An isoleucine lies exposed on a helix of the target, a bacterial MacB-like periplasmic core domain-containing protein. Around it spreads a largely helical site where nonpolar side chains mingle with charged and polar ones. The binder is an 83-residue minibinder that presents its third and fourth helices to this surface.

Target sequence: MSYTLTATDTSIKYMQQQIDDEPITNDGVNYTGDQMTIIGTFTPAEETTIDGFVLGGQLAFAQEEKLSDVRIKTVQLISDGFTHLSMPFPLVLDNRSNYIGIQVFGGFPYKIQNGDQDDVLAIADQAAYDLFVNDGLSRYRYIKDEESELIIDIRDATTITAVNAIVDGRA

Starting binder sequence: PTLLDLASLLEKVRDNPTVDNIRKAIDGLDEYAKENGSMIVEMVKFEVEEFLEAFEAGKANDEVANKELFDFLIAVPEKMASQ

Here is the predicted structure of the unmutated complex.
Amino acid sequence: MSYTLTATDTSIKYMQQQIDDEPITNDGVNYTGDQMTIIGTFTPAEETTIDGFVLGGQLAFAQEEKLSDVRIKTVQLISDGFTHLSMPFPLVLDNRSNYIGIQVFGGFPYKIQNGDQDDVLAIADQAAYDLFVNDGLSRYRYIKDEESELIIDIRDATTITAVNAIVDGRA
Amino acid sequence: PTLLDLASLLEKVRDNPTVDNIRKAIDGLDEYAKENGSMIVEMVKFEVEEFLEAFEAGKANDEVANKELFDFLIAVPEKMASQ
Repeated sequence: MSYTLTATDTSIKYMQQQIDDEPITNDGVNYTGDQMTIIGTFTPAEETTIDGFVLGGQLAFAQEEKLSDVRIKTVQLISDGFTHLSMPFPLVLDNRSNYIGIQVFGGFPYKIQNGDQDDVLAIADQAAYDLFVNDGLSRYRYIKDEESELIIDIRDATTITAVNAIVDGRA
Repeated sequence: PTLLDLASLLEKVRDNPTVDNIRKAIDGLDEYAKENGSMIVEMVKFEVEEFLEAFEAGKANDEVANKELFDFLIAVPEKMASQ
């Protein structure tokens, strides 16, 4: 039987791997954006195999999309950072490096700017620094630990419905 | 592990970044941070975890930037050990 399938919203990476691992004789396979088209004359068993690839590819696509959403939110949460003594402090790499670097330099007091240089926090001693780092670390740990739990849930999901039900509730 | 052990683990990553060396550094940092309640060492661990993610994604290819990062991270346990 002649068979033409255009699978939409599918993971091209996944589909290419499946075709490579279990080649099926065909008249053409074309990958365009988030779509795969396969053309040929297939046995019923081959059609069942192709349908399985399509289901797996669409699940993988849903997982990839949800993972992307989670990672985008992680970037935003890190940029928003944490609050210490009613002042905001970002947790992006340059800021984290500066916060860690205070331990390396020693010598108090230190003045930390919140990024816009409108607010300056004076860190008088090691005890004040430890409180500052504790707030920052607690926030960063929350962001990353919750991200890891979301990633595990997404990877463990076996249906598109299960993937779509996962909610990133990080504040 | 001791603080100087942590510095040595980080030096191995700087000098030879492999997944095995990076994971060994993360494990050592994690063990030390848990045993000693060290928030700073835990922050260093998270920086190495961010590096591992970039490394596995093929996005940690700037050797100069990587060396500068790990020289900085190495200095943390070294400074702590001198106090």

All structures and binding effects described here are computed predictions, and however reasonable they seem, none has been measured.

At the outset, binder residues M43, E47 and F72 gather around that isoleucine, the target's I100. Each variant is made from the incumbent, the best design so far, and is compared with it.

## Variant 1: E42D

Shortening an acidic side chain on binder helix 3 with E42D is predicted to be harmful. Glutamate both rests against target L137 and forms a salt bridge with target R141. Aspartate keeps the bridge but loses the leucine, which suggests that the extra methylene supplies useful nonpolar contact.

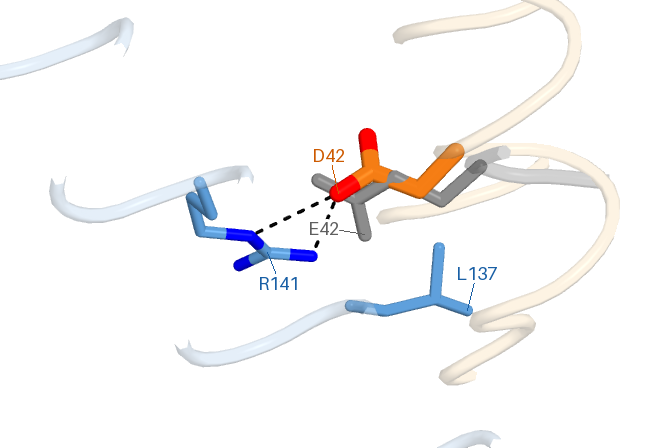
E42D beside target L137 and R141, with the old side chain gray, the new one orange and target residues blue. Dashes in these pictures mark polar contacts in a single prediction; the text goes by what most predictions agree on, which may be fewer bonds.

## Variant 2: E47Q and V76G

Together, E47Q on helix 3 and V76G on helix 4 rank far worse. In the incumbent, E47 pairs with target R96 and touches I100, while V76 meets target V104. The variant cannot be placed reliably on the target. Losing the charge or putting a flexible glycine in a helix could each contribute.

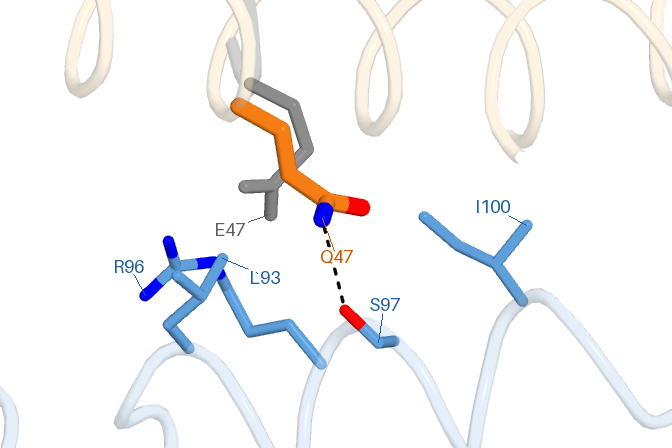
E47Q with target L93, R96, S97 and I100.

## Variant 3: I40Y

I40Y, on helix 3, ranks better and becomes the incumbent. Tyrosine preserves the isoleucine's packing against target Q103, Y129 and V133 and adds hydrogen bonds to Q126 and D130. A ring tipped with a hydroxyl seems well suited to a nonpolar patch with a polar rim. Elsewhere, binder M39 gains contact with target V133, and binder A75 replaces V76 against target V104.

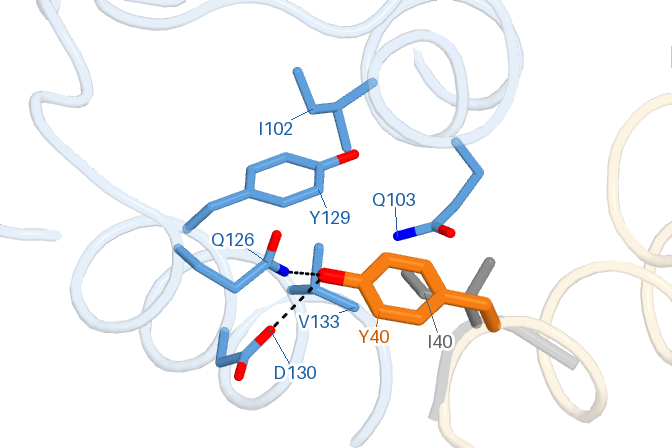
I40Y among target Q103, Q126, Y129, D130 and V133.

## Variant 4: E50F and F72Y

The combination of E50F and F72Y is predicted to be harmful. On helix 3, E50 gives up a hydrogen bond to target Y140 and a salt bridge with K144, leaving phenylalanine to lean on target R96 and Y140. On helix 4, F72 covers target S97, I100, G101, V104 and F105, whereas tyrosine retains only F105. Its hydroxyl may fit poorly there, although either mutation could cause the decline.

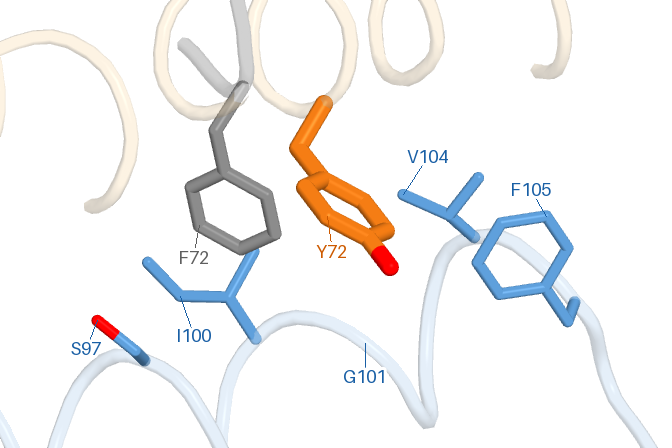
F72Y with target S97, I100, G101, V104 and F105.

## Variant 5: M39Q and L69F

With M39Q and L69F, the design ranks about the same, so the incumbent stays. M39, on helix 3, lies along target D130, V133, N134 and L137; glutamine keeps the V133 packing and hydrogen bonds to the D130 backbone. On helix 4, F69 grazes target L93, where leucine has no lasting contact. Binder E47 also stops packing against target R96. Gains and losses may cancel.

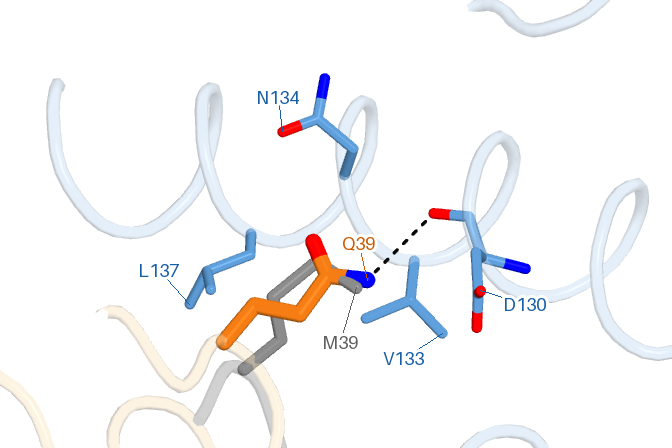
M39Q near target D130, V133, N134 and L137.

## Variant 6: E47N and L69F

Pairing L69F with E47N is predicted to be helpful, and both are carried forward. Asparagine trades the glutamate's salt bridge with target R96 for hydrogen bonds to R96 and S97. Binder N47, F69 and E50 all now settle against target L93, although E50 loses its polar links to target Y140 and K144. Binder Y40 also reaches target I100, and binder M43 reaches target R96. Better burial of the target's leucine is a plausible benefit, but the credit belongs to the pair.

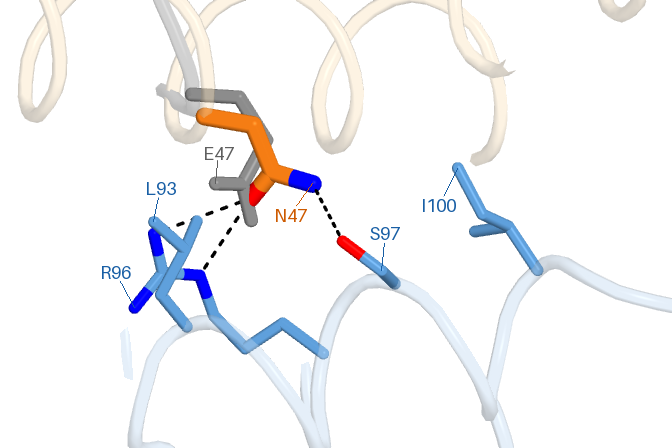
E47N with target L93, R96, S97 and I100.

## Variant 7: F69G

Removing the new ring with F69G ranks worse. Phenylalanine rests on target L93, while glycine makes no stable contact with the target. This supports a role for nonpolar packing here, though glycine may also destabilize binder helix 4.

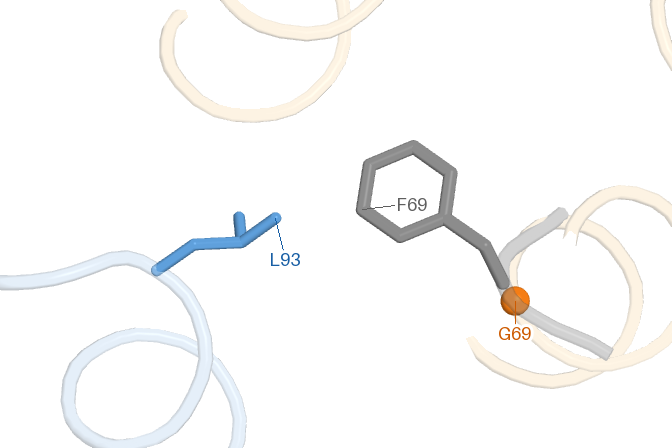
F69G opposite target L93.

## Variant 8: V76A

On its own, V76A is predicted to be harmful. In this incumbent the valine sits against target Q103, and alanine only brushes Q103 and V104. Binder M80 picks up contact with target Q103, but apparently does not make up for the valine's missing methyl groups.

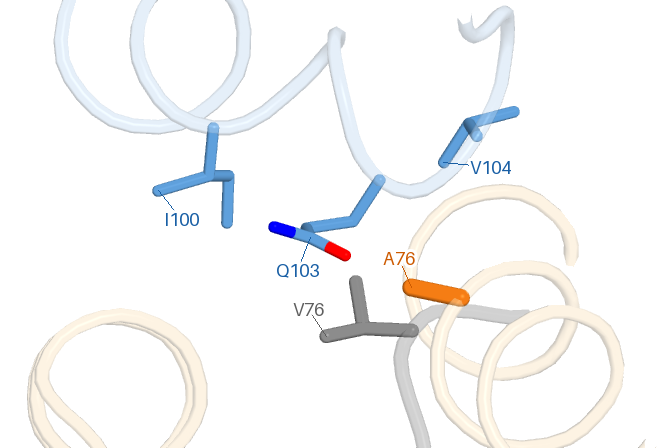
V76A near target I100, Q103 and V104.

## Variant 9: N21R and V76A

When N21R accompanies V76A, the variant ranks far worse than the incumbent. Alanine again only skims target Q103 and V104, and binder Y40 loses target I100. The drop exceeds that of V76A alone, implicating N21R in this pairing. Yet position 21, on binder helix 2, holds no persistent target contact with either side chain, so the contacts leave its effect largely unexplained.

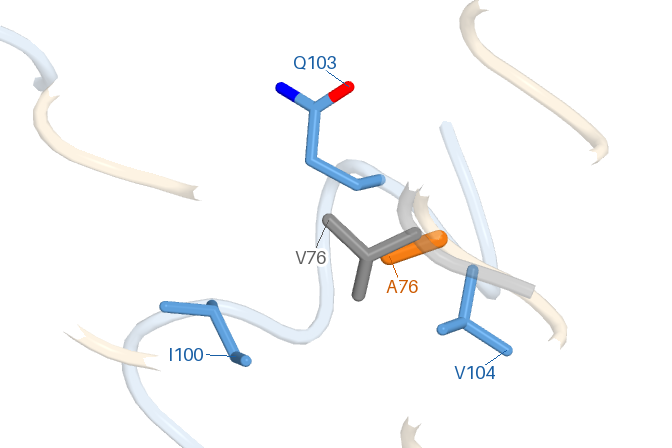
V76A in the N21R variant, with target I100, Q103 and V104.

## Variant 10: M39Y and E50F

Placing aromatic rings on helix 3 through M39Y and E50F is predicted to be very harmful. The incumbent's M39 spans target D130, V133, N134 and L137, and its E50 touches target L93 and forms a salt bridge with R96. No trustworthy arrangement emerges for the variant. A rigid tyrosine may crowd the site, or the lost charge may matter; the effects cannot be separated.

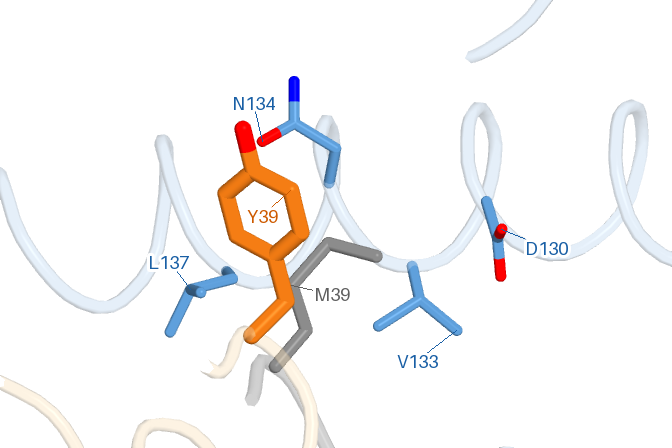
M39Y with target D130, V133, N134 and L137.

## Variant 11: Y40I and V76A

The reversion Y40I, combined with V76A, is predicted to be harmless, ranking about level with the incumbent without replacing it. Isoleucine keeps target Q103 and Y129 but loses I100, V133 and the tyrosine's hydrogen bonds. Alanine leaves target Q103 and lightly touches I100 and V104. Binder F72 and A75 lose target V104 and binder K79 loses target Q103, while binder E42 gains packing against target R141.

These contacts do not explain the tie. Since earlier single mutations favor both tyrosine and valine, the effects appear not to add simply.

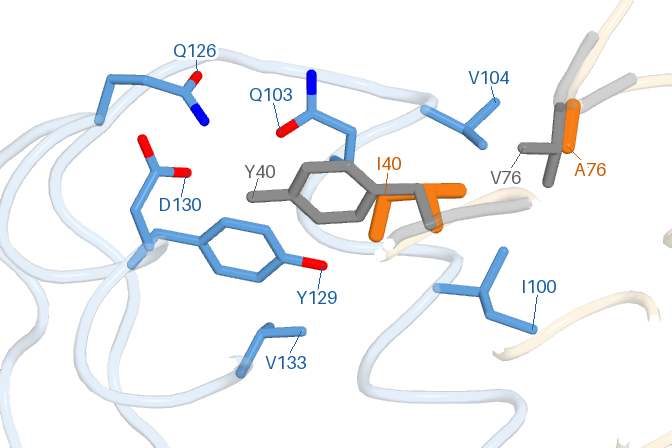
Y40I and V76A with target I100, Q103, V104, Q126, Y129, D130 and V133.

## Variant 12: V76R

V76R ranks far worse. Valine fits against target Q103, but with arginine the complex is too uncertain to assign contacts. A long, charged side chain is probably hard to accommodate where helix 4 approaches the target's nonpolar I100 and V104.

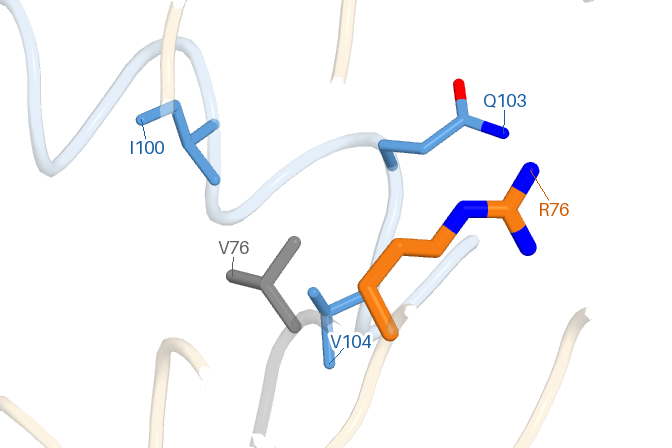
V76R beside target I100, Q103 and V104.

## Variant 13: F46M

The helix 3 mutation F46M is predicted to be strongly harmful. Phenylalanine lies against target L137, Y140 and R141, and methionine loses R141. Binder Y40 also loses target I100, though binder N47 gains packing against target R96. Hydrophobicity alone seems insufficient here: a broad, rigid ring can cover surface that a slender, flexible chain cannot.

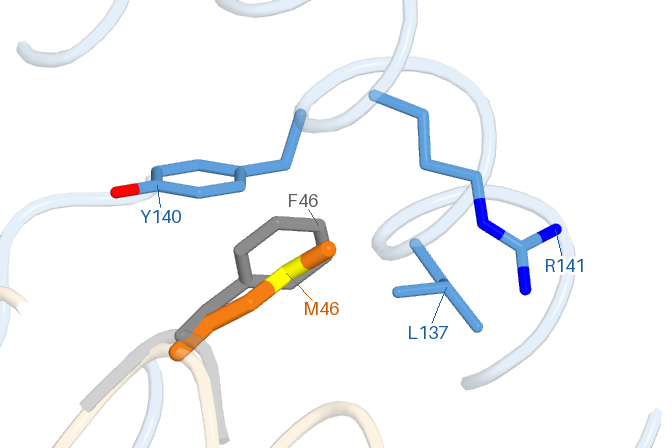
F46M with target L137, Y140 and R141.

## Variant 14: M39Q and L73H

M39Q together with L73H ranks better, giving a new incumbent. Glutamine hydrogen bonds to the backbone of target D130 and keeps the methionine's contact with V133 and N134, but not L137. On helix 4, histidine just reaches target S97 and I100, where leucine has no regular contact. Binder N47 loses its hydrogen bond to target S97. Since M39Q brings no net gain alongside L69F in variant 5, the improvement may depend on H73 or on the changed background.

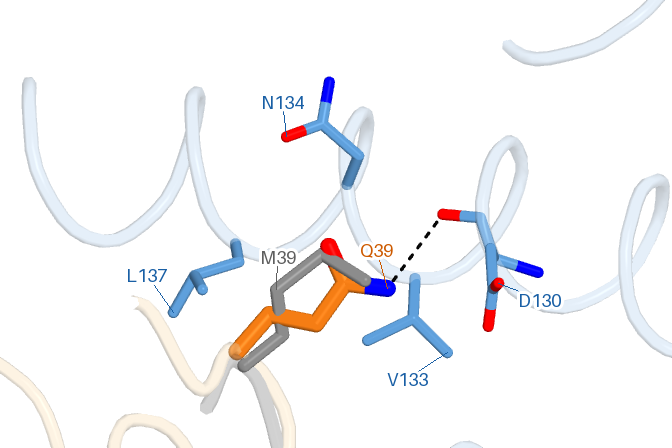
M39Q among target D130, V133, N134 and L137.

## Variant 15: Y40K and Q83F

The variant carrying Y40K and Q83F ranks far worse. Of the tyrosine's packing and hydrogen bonds, lysine retains only contact with target I100. At the binder's terminal loop, phenylalanine loses the glutamine's faint touch on target Q103. Binder Q39 trades its backbone hydrogen bond for target L137, binder F72 loses target S97 and G101, and binder H73 gains target L93 and D94. This looks like a shifted interface, possibly from loss of the ring, though neither mutation is tested alone.

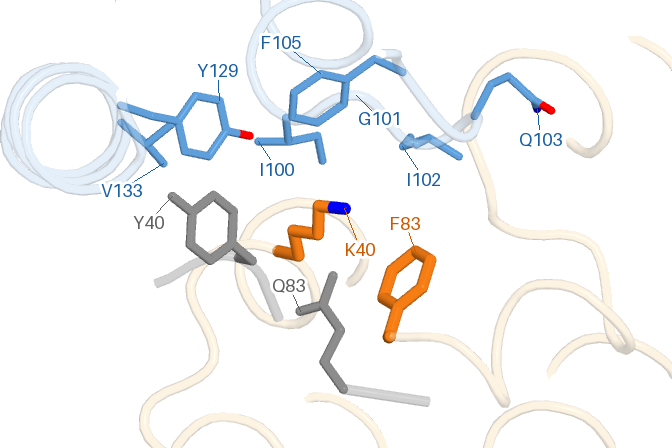
Y40K and Q83F with target residues including I100, Q103, Y129 and V133.

## Variant 16: Y40I and N47W

Combining Y40I with N47W is predicted to be very harmful. Isoleucine holds only target Q103. Tryptophan spreads over target L93, R96, S97 and I100 but lacks the asparagine's hydrogen bond to R96. Binder Q39 switches its hydrogen bond from target D130 to N134, binder E50 leaves target L93 and bonds to Y140, and binder A75 loses target V104. The bulky indole may displace its neighbors, but its effect is entangled with that of Y40I.

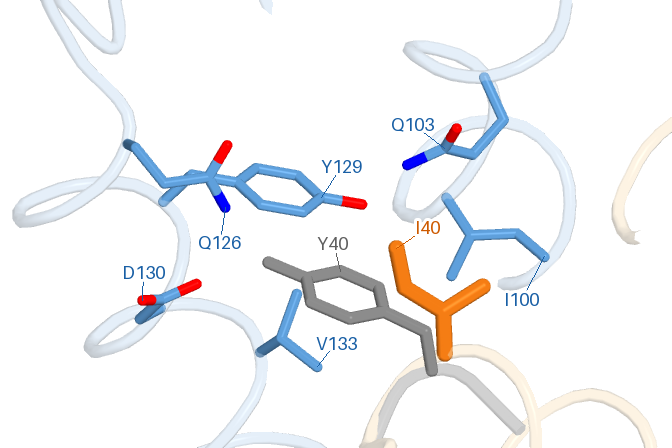
Y40I with target I100, Q103, Q126, Y129, D130 and V133.

## The resulting design

The best design is variant 14, which carries M39Q, I40Y, E47N, L69F and L73H. It ranks far better than the start, and its interface is predicted with confidence.

Final binder sequence: PTLLDLASLLEKVRDNPTVDNIRKAIDGLDEYAKENGSQYVEMVKFNVEEFLEAFEAGKANDEVANKEFFDFHIAVPEKMASQ

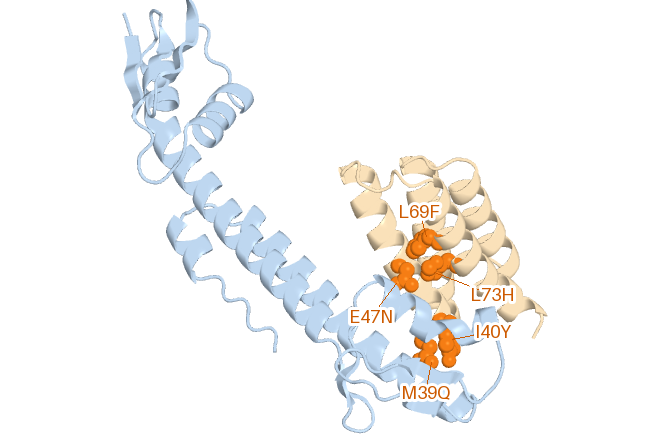
The final complex, with the target pale blue, the binder pale orange and side chains that differ from the start as orange spheres.

On binder helix 3, the predictions favor aromatic rings at 40 and 46: a tyrosine that packs near target Y129 and V133 while hydrogen bonding to Q126 and D130, and a phenylalanine against target L137, Y140 and R141. Between them, binder M43 spans target I100 and L137. Glutamates at 42 and 50 pair with target R141 and R96, respectively. Amides at 39 and 47 supply hydrogen bonds, although their support, like that for binder H73, comes only from paired mutations.

On helix 4, the predictions favor nonpolar coverage, with F69 on target L93, F72 across target G101, V104 and F105, A75 against target V104, and a compact valine at 76 joining K79 beside target Q103. They argue against shortening binder E42, exchanging the ring at 46 for methionine, stripping the side chain from 69, or placing arginine or, in most settings, a smaller residue at 76. Lysine at 40, tyrosine at 39 or 72, tryptophan at 47 and phenylalanine at 50 also warrant caution, since each appears only in combinations that rank worse.